# Minibinder mutations against Marseillevirus eukaryotic translation initiation factor 5

The starting design was an 88-residue helical minibinder that sat mainly on loops of its target, eukaryotic translation initiation factor 5 from Marseillevirus.

Target sequence: MYVTRATPKIVAIDLDCGEDPFYRYKTRQLKIIDNGNARTFFENIKDVSKDLNILPSFLPKFLAIELGTSSGFEKGRNLWYIAGSHSTNSIHEKLSVFIRGFVLCKTCGQPELSYEAKRGKVLMSCRGCGETTYQNEHEKFCKFMVKELR

Starting binder: QEEAKKKIRERMEKYHGGLKSLEEIFSKENLKLAAKNEKLMESFARYAGRYMVYQERLKNPNLTSEERKKVYKKEAEKAFKAVEKVLQ

Modelled complex:
């Protein structure tokens, strides 16, 4: 009997942490299916979204806004995408911005924020250390989040 | 109460490597690593603070956000002081 098990590549959630023996938060690496011209698909964004504790629509939308394109879900392939062809480096750069702004608690660095729409803004609460912060940047994405959180 | 504690233990395993003793967290090895530079000292303090919040949540799963903030701040400051003693 032949059994093939692909172990997903796992990286630190804080992409800038380098070698840090005290940092243990991991995510599966975002995998891109780039067919060149029409759409850039994300192979495992549902899994990455679970690791980052976010809705699966958040990351495609954030990336689309930051890269000046549109996002969507292709039902026939069961995959999220952004329009156009985008390099791995440009996507990873914008992913880092998203993680710093929306995933990591600014006080304790724990990647377990919860999100609530309040007064038309996104309130971020750390499930660990208890800090709360309104997001004051990325207005267009925050409006999308408010709509999704309703 | 038992279901809430189970979820906290699962998160400790996922994010913190499971239950650890205070002796293990504040070991000579960890303090020596934390003393190498300010970035590692800050990371160690955050690690100690996060871990102690999870330990207190395991004892009382209904800790408020204000109680969690107090535990985190106290334990992170304790960790900074422990590293400073190594530097002396």
């Amino acid at each position: 009997m032949y059994v093939t098990r692909a172990t997903p590549k796992i990286v630190a959630i804080d992409l800038d942490c380098g070698e840090d023996p005290f940092y243990r938060y991991k995510t599966r690496q975002l995998k891109i299916i780039d067919n060149g011209n029409a759409r850039t698909f994300f192979e495992n964004i549902k899994d990455v979204s679970k690791d980052l504790n976010i809705l699966p629509s958040f990351l495609p939308k954030f990336l689309a806004i930051e890269l000046g394109t549109s996002s969507g879900f292709e039902k026939g392939r069961n995959l999220w995408y952004i329009a156009g062809s985008h390099s791995t480096n440009s996507i990873h750069e914008k992913l880092s911005v998203f993680i710093r702004g929306f995933v990591l608690c600014k006080t304790c660095g724990q990647p377990e924020l919860s999100y609530e729409a309040k007064r038309g803004k996104v309130l971020m609460s750390c499930r660990g250390c208890g800090e709360t912060t309104y997001q004051n940047e990325h207005e267009k994405f925050c409006k999308f989040m408010v709509k999704e959180l309703r | 109460q038992e279901e809430a504690k189970k979820k906290i233990r699962e998160r400790m395993e996922k994010y913190h490597g499971g239950l650890k003793s205070l002796e293990e967290i504040f070991s000579k090895e960890n303090l020596k690593l934390a003393a190498k530079n300010e970035k590692l000292m800050e990371s160690f303090a955050r690690y100690a603070g996060r871990y102690m919040v999870y330990q207190e949540r395991l004892k009382n799963p209904n800790l408020t956000s204000e109680e969690r903030k107090k535990v985190y701040k106290k334990e992170a400051e304790k960790a900074f002081k422990a590293v400073e003693k190594v530097l002396q």

Binder helices 3 and 4 surrounded target F22, and helix 4 also reached target C108 and Q110. Helix 1 met target Y25 and E112, while helix 5 lay along target G128 to E131. All structures and effects on binding were computed, and none has been tested experimentally.

## R68Q/K73N

R68Q/K73N was predicted to strengthen binding and became the current lead. Binder R68 had hydrogen-bonded to the backbone of target G128, and Q68 extended this to target C126 and R127. Binder position 73 made no lasting contact either way, so glutamine's fit to the loop seemed the likelier cause, although it was not tested alone.

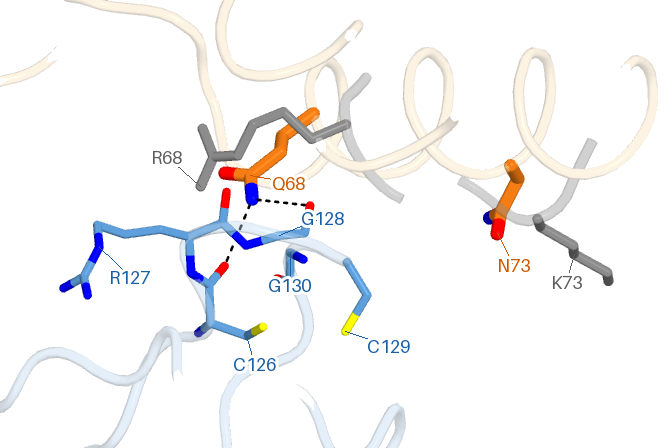
R68Q/K73N by target C126 to G130, with old side chains gray, new ones orange and target residues blue. Only one of the repeated predictions is pictured each time, with dashes for its possible hydrogen bonds; the description keeps to bonds found in a majority of the models.

## R11L/V53Q

The R11L/V53Q variant's modeled grip was far looser than the current lead's. It could not be placed reliably. Leucine cannot form the salt bridge that binder R11 made with target E112, a plausible cost, though binder Q53 may also have crowded target R127 and G128.

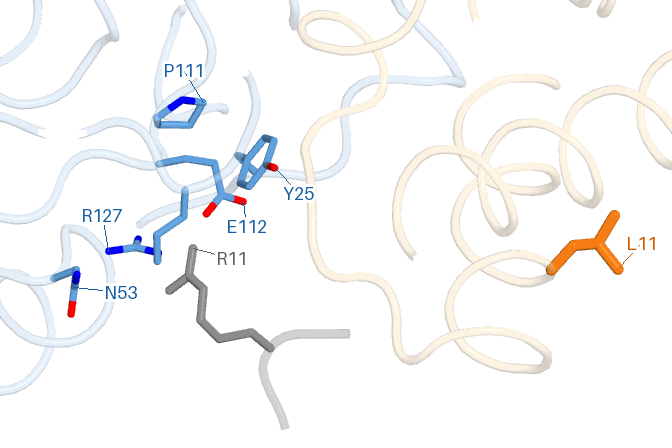
R11L overlaid on the earlier pose, near target E112 and R127.

## Y15F/A34M/F44K

Against the current lead, Y15F/A34M/F44K was predicted to give a much poorer binder. No dependable pose emerged. Binder A34 and F44 had lined the pocket for target F22, where added bulk and charge probably fit badly. Y15F also removed a hydroxyl from a residue that had bonded to the target D51 backbone.

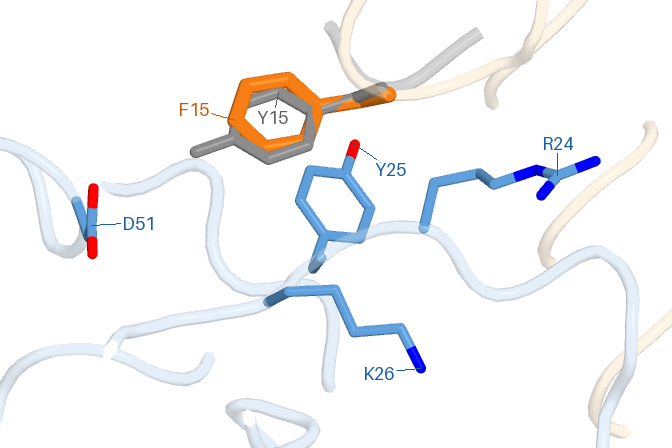
Y15F near target Y25 and D51.

## A34I/Q68D

The A34I/Q68D variant was a far worse predicted binder than the current lead. Its placement was uncertain. Unlike binder Q68, an aspartate side chain cannot donate hydrogen bonds to the target backbone, and branched isoleucine may have crowded target F22.

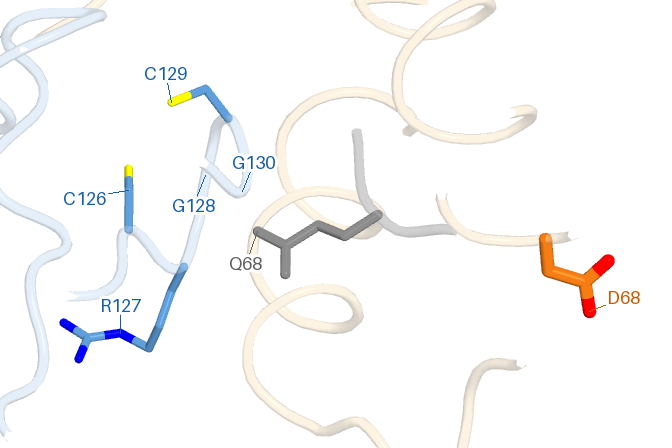
Q68D overlaid on the earlier pose, beside target C126 to G130.

## R50T/S65F

With R50T/S65F, binding was expected to strengthen, and both mutations were carried forward. Binder R50 had reached target Y25, Q110 and E112. The shorter T50 kept a hydrogen bond to target Q110 and added one to the G128 backbone, while binder H16 settled against target Y25. S65F traded a bond to the target G130 backbone for packing across target S125, C126, R127 and G130. Either mutation could explain the gain.

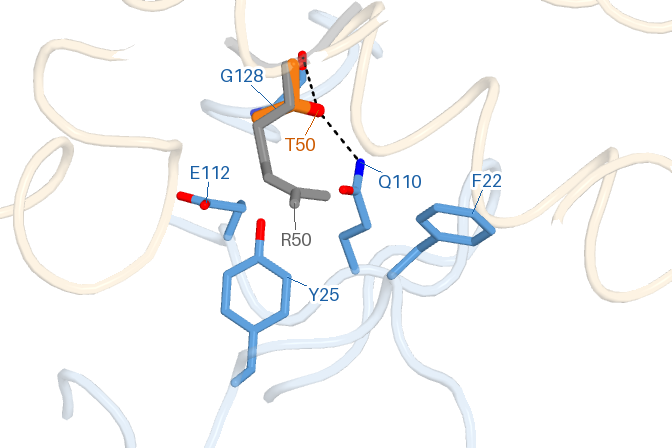
R50T among target Y25, Q110 and G128.

## N30D/S43R/Y54R

N30D/S43R/Y54R greatly weakened predicted binding. Modeling found no convincing arrangement. Binder N30 and S43 had flanked target F22, with S43 hydrogen-bonded to target D20, while binder Y54 bonded to target E112. New charges around the phenyl ring may have outweighed any attraction between the arginines and those acids.

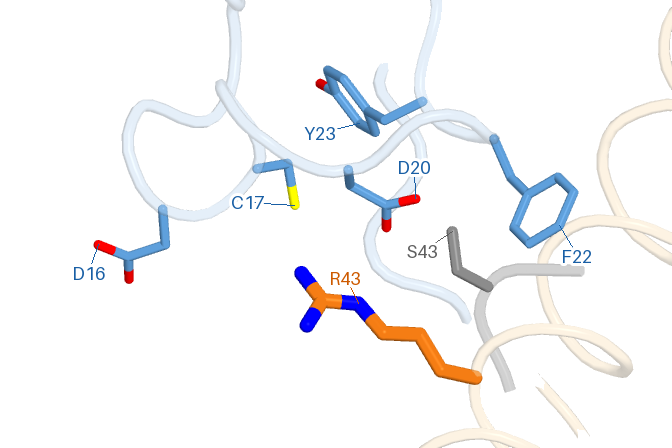
S43R overlaid on the earlier pose, near target D20 and F22.

## L40M/Y47F/Y72E

The computed grip of L40M/Y47F/Y72E was much looser than the current lead's. Binder M40 still touched target P21, but F47 kept only target F22, losing tyrosine's packing and hydrogen bond with target R24. Y72E gave up packing against target G128 and C129. The pose shifted, perhaps because both supports weakened together.

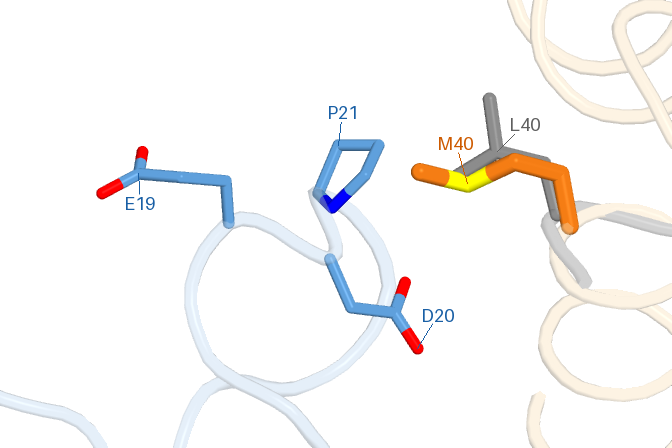
L40M near target P21, with the old binder overlaid on the new pose.

## Y15F/R46Y/K69R

Y15F/R46Y/K69R was predicted to leave the binder poorer than the current lead. Binder Y46 still rested on target C108 and Q110, and binder R69 preserved the salt bridge to target E131. Binder F15 retained target Y25 but lost R24, which may have contributed, as may the lost bond between binder T50 and target G128.

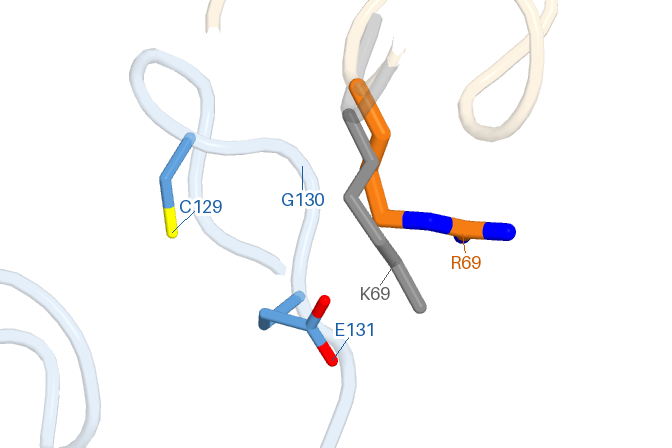
K69R beside target G130 and E131.

## L33E/Q68I/V71A

The L33E/Q68I/V71A variant was a better predicted binder than the current lead and replaced it. By then binder Q68 only grazed its loop, whereas I68 packed against target R127, C129 and G130. Binder E33 kept leucine's contacts with target P21 and F22, and binder position 71 stayed off the target. Isoleucine's compact nonpolar packing was a plausible cause, but was not isolated.

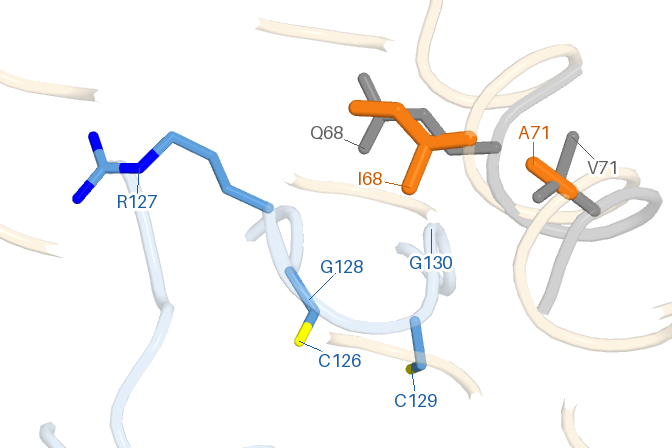
Q68I/V71A with target C126 to G130.

## N30V/L40I/R46Y

With N30V/L40I/R46Y, binding was expected to weaken sharply. Binder V30 lost contact with target F22, binder I40 lost target P21 and F22, and the pose moved. These branched side chains may have fit the pocket poorly. R46Y also cost a hydrogen bond to the target C108 backbone.

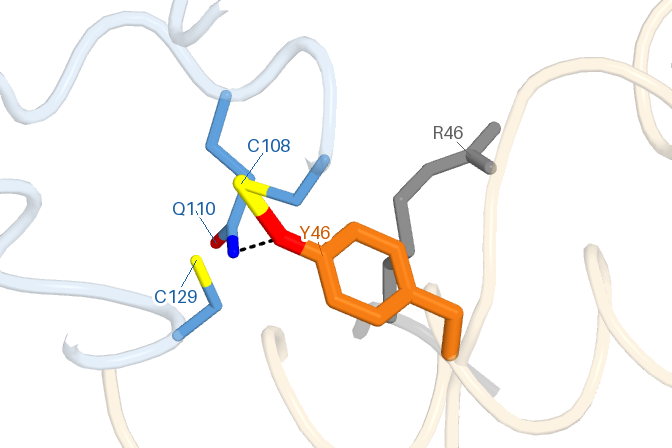
R46Y near target C108 and Q110.

## Y15W/N30W

Y15W/N30W weakened modeled binding by a wide margin. Binder W30 still touched target F22. Binder W15 kept target Y25 but lost R24 and the bond to the K26 backbone. Neighboring binder H16 lost its packing on target Y25 and its bond to E112, suggesting that helix 1 was disturbed.

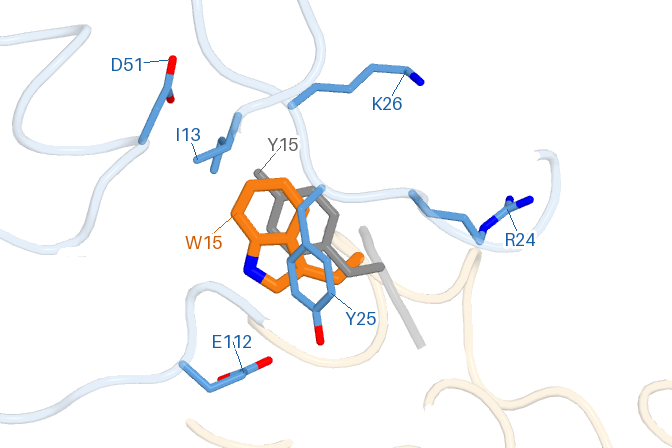
Y15W near target R24, Y25 and K26.

## L40Y/R57V

The L40Y/R57V variant's predicted hold was looser than the current lead's. Binder Y40 added contact with target D20 and a bond to the E19 backbone. R57V removed a like-charge pairing with target R127, but also the packing there. Helix 1 lost contacts too, so the local gains apparently did not compensate.

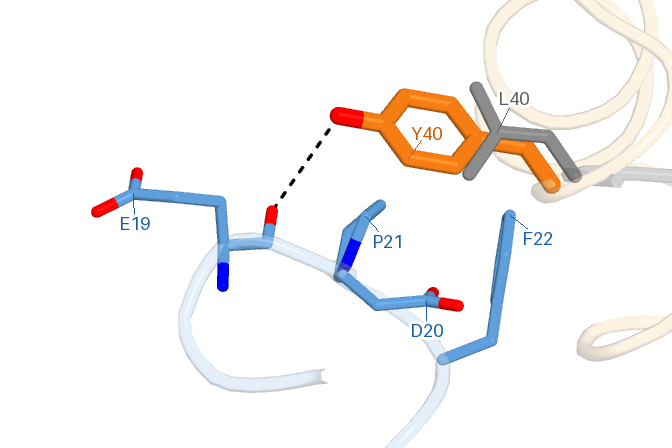
L40Y beside target E19 to F22.

## K14N/Y15L

Compared with the current lead, K14N/Y15L was predicted to make a poorer binder. K14N removed the salt bridge to target D51. Binder L15 touched target Y25 without tyrosine's contacts to target R24 and K26. Both shorter side chains probably lacked the necessary reach.

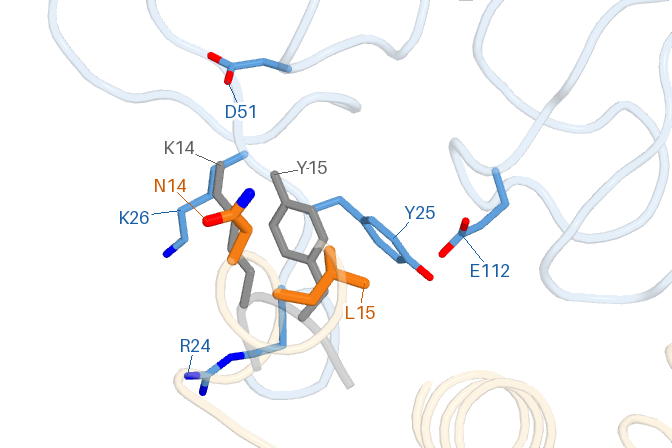
K14N/Y15L near target Y25 and D51.

## F44Y/I68Y

In the model, F44Y/I68Y was a much worse binder than the current lead. Binder Y44 still met target F22, although binder S43 no longer did. Binder Y68 kept target R127 and G130 but lost C129, and binder H16 lost contacts as well. These modest changes did not readily explain so large a drop.

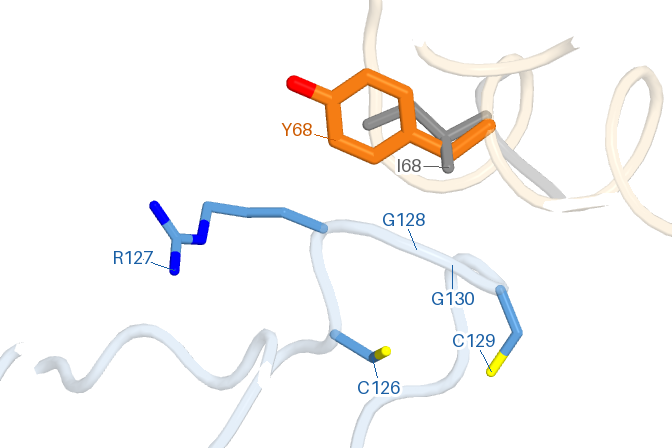
I68Y beside target R127, C129 and G130.

## R46Y/R57Y/Y72S

With R46Y/R57Y/Y72S applied, binding was expected to fall steeply. Binder Y46 kept target Q110 but lost C108, binder Y57 left target R127, and binder S72 did not reach target C129. Together, these losses probably loosened the hold on both target loops.

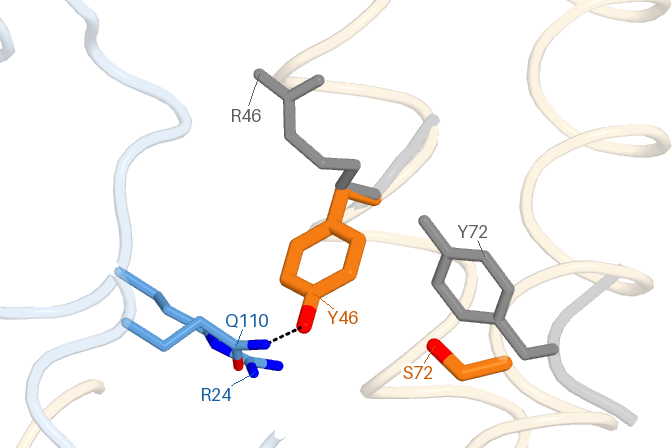
R46Y/Y72S with target R24 and Q110, the old binder overlaid on the new pose.

## Y15E/R46K

Y15E/R46K weakened predicted binding. Binder E15 touched target Y25 and made a backbone hydrogen bond with R24, but sat near target E112, where repulsion was likely. Binder K46 kept the bond to the target C108 backbone without arginine's packing.

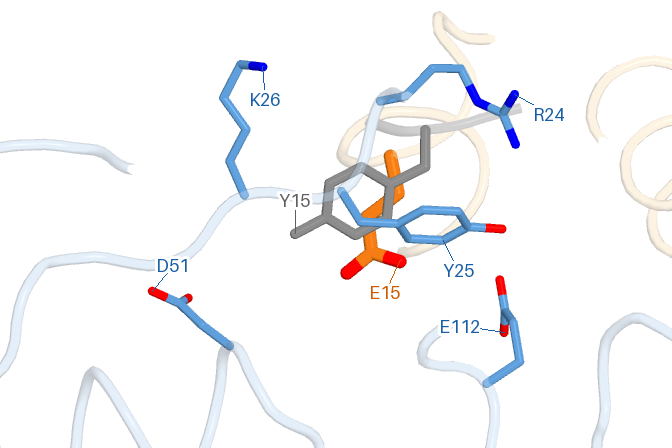
Y15E near target R24, Y25 and E112.

## E33L/T50L/F65K

The E33L/T50L/F65K variant's computed grip was far looser than the current lead's. Restoring binder L33 left its contacts unchanged. Binder L50 added packing but lost threonine's hydrogen bonds to target Q110 and G128, while binder K65 touched target T132 instead of S125 to R127. Either loss could have driven the decline.

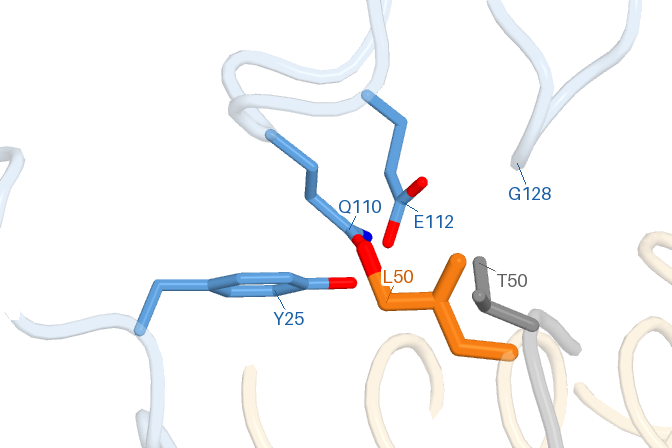
T50L among target Y25, Q110 and G128.

## Best design and what the target favors

The best design combined R50T/S65F, L33E/Q68I/V71A and K73N. It was predicted to bind far better than the start, through a confidently modeled interface.

Final binder: QEEAKKKIRERMEKYHGGLKSLEEIFSKENLKEAAKNEKLMESFARYAGTYMVYQERLKNPNLTFEEIKKAYNKEAEKAFKAVEKVLQ

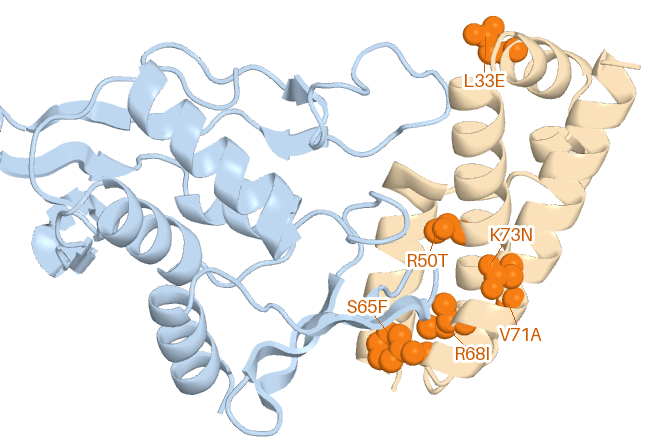
The final complex, with the target pale blue, the binder pale orange and mutated side chains as orange spheres.

The predictions favored a snug pocket for target F22, formed by binder N30, A34, L40, S43, F44 and Y47, with glutamate tolerated at binder position 33. On helix 1, they favored positive R11 and K14 opposite target E112 and D51, and tyrosine at position 15 against target R24 to K26.

Along the target's other loops, they favored a small hydrogen-bonding residue at binder position 50, an aromatic ring at 65 and a compact nonpolar side chain at 68. Binder R46, Y54 and Y72 provided support at target C108, E112 and C129, respectively.

The predictions disfavored variants that replaced binder Y15 or R46, added bulk or charge at binder positions 30, 34, 43 or 44, or put aspartate or tyrosine at 68. Every variant carried several mutations, so these preferences at single positions remain inferences.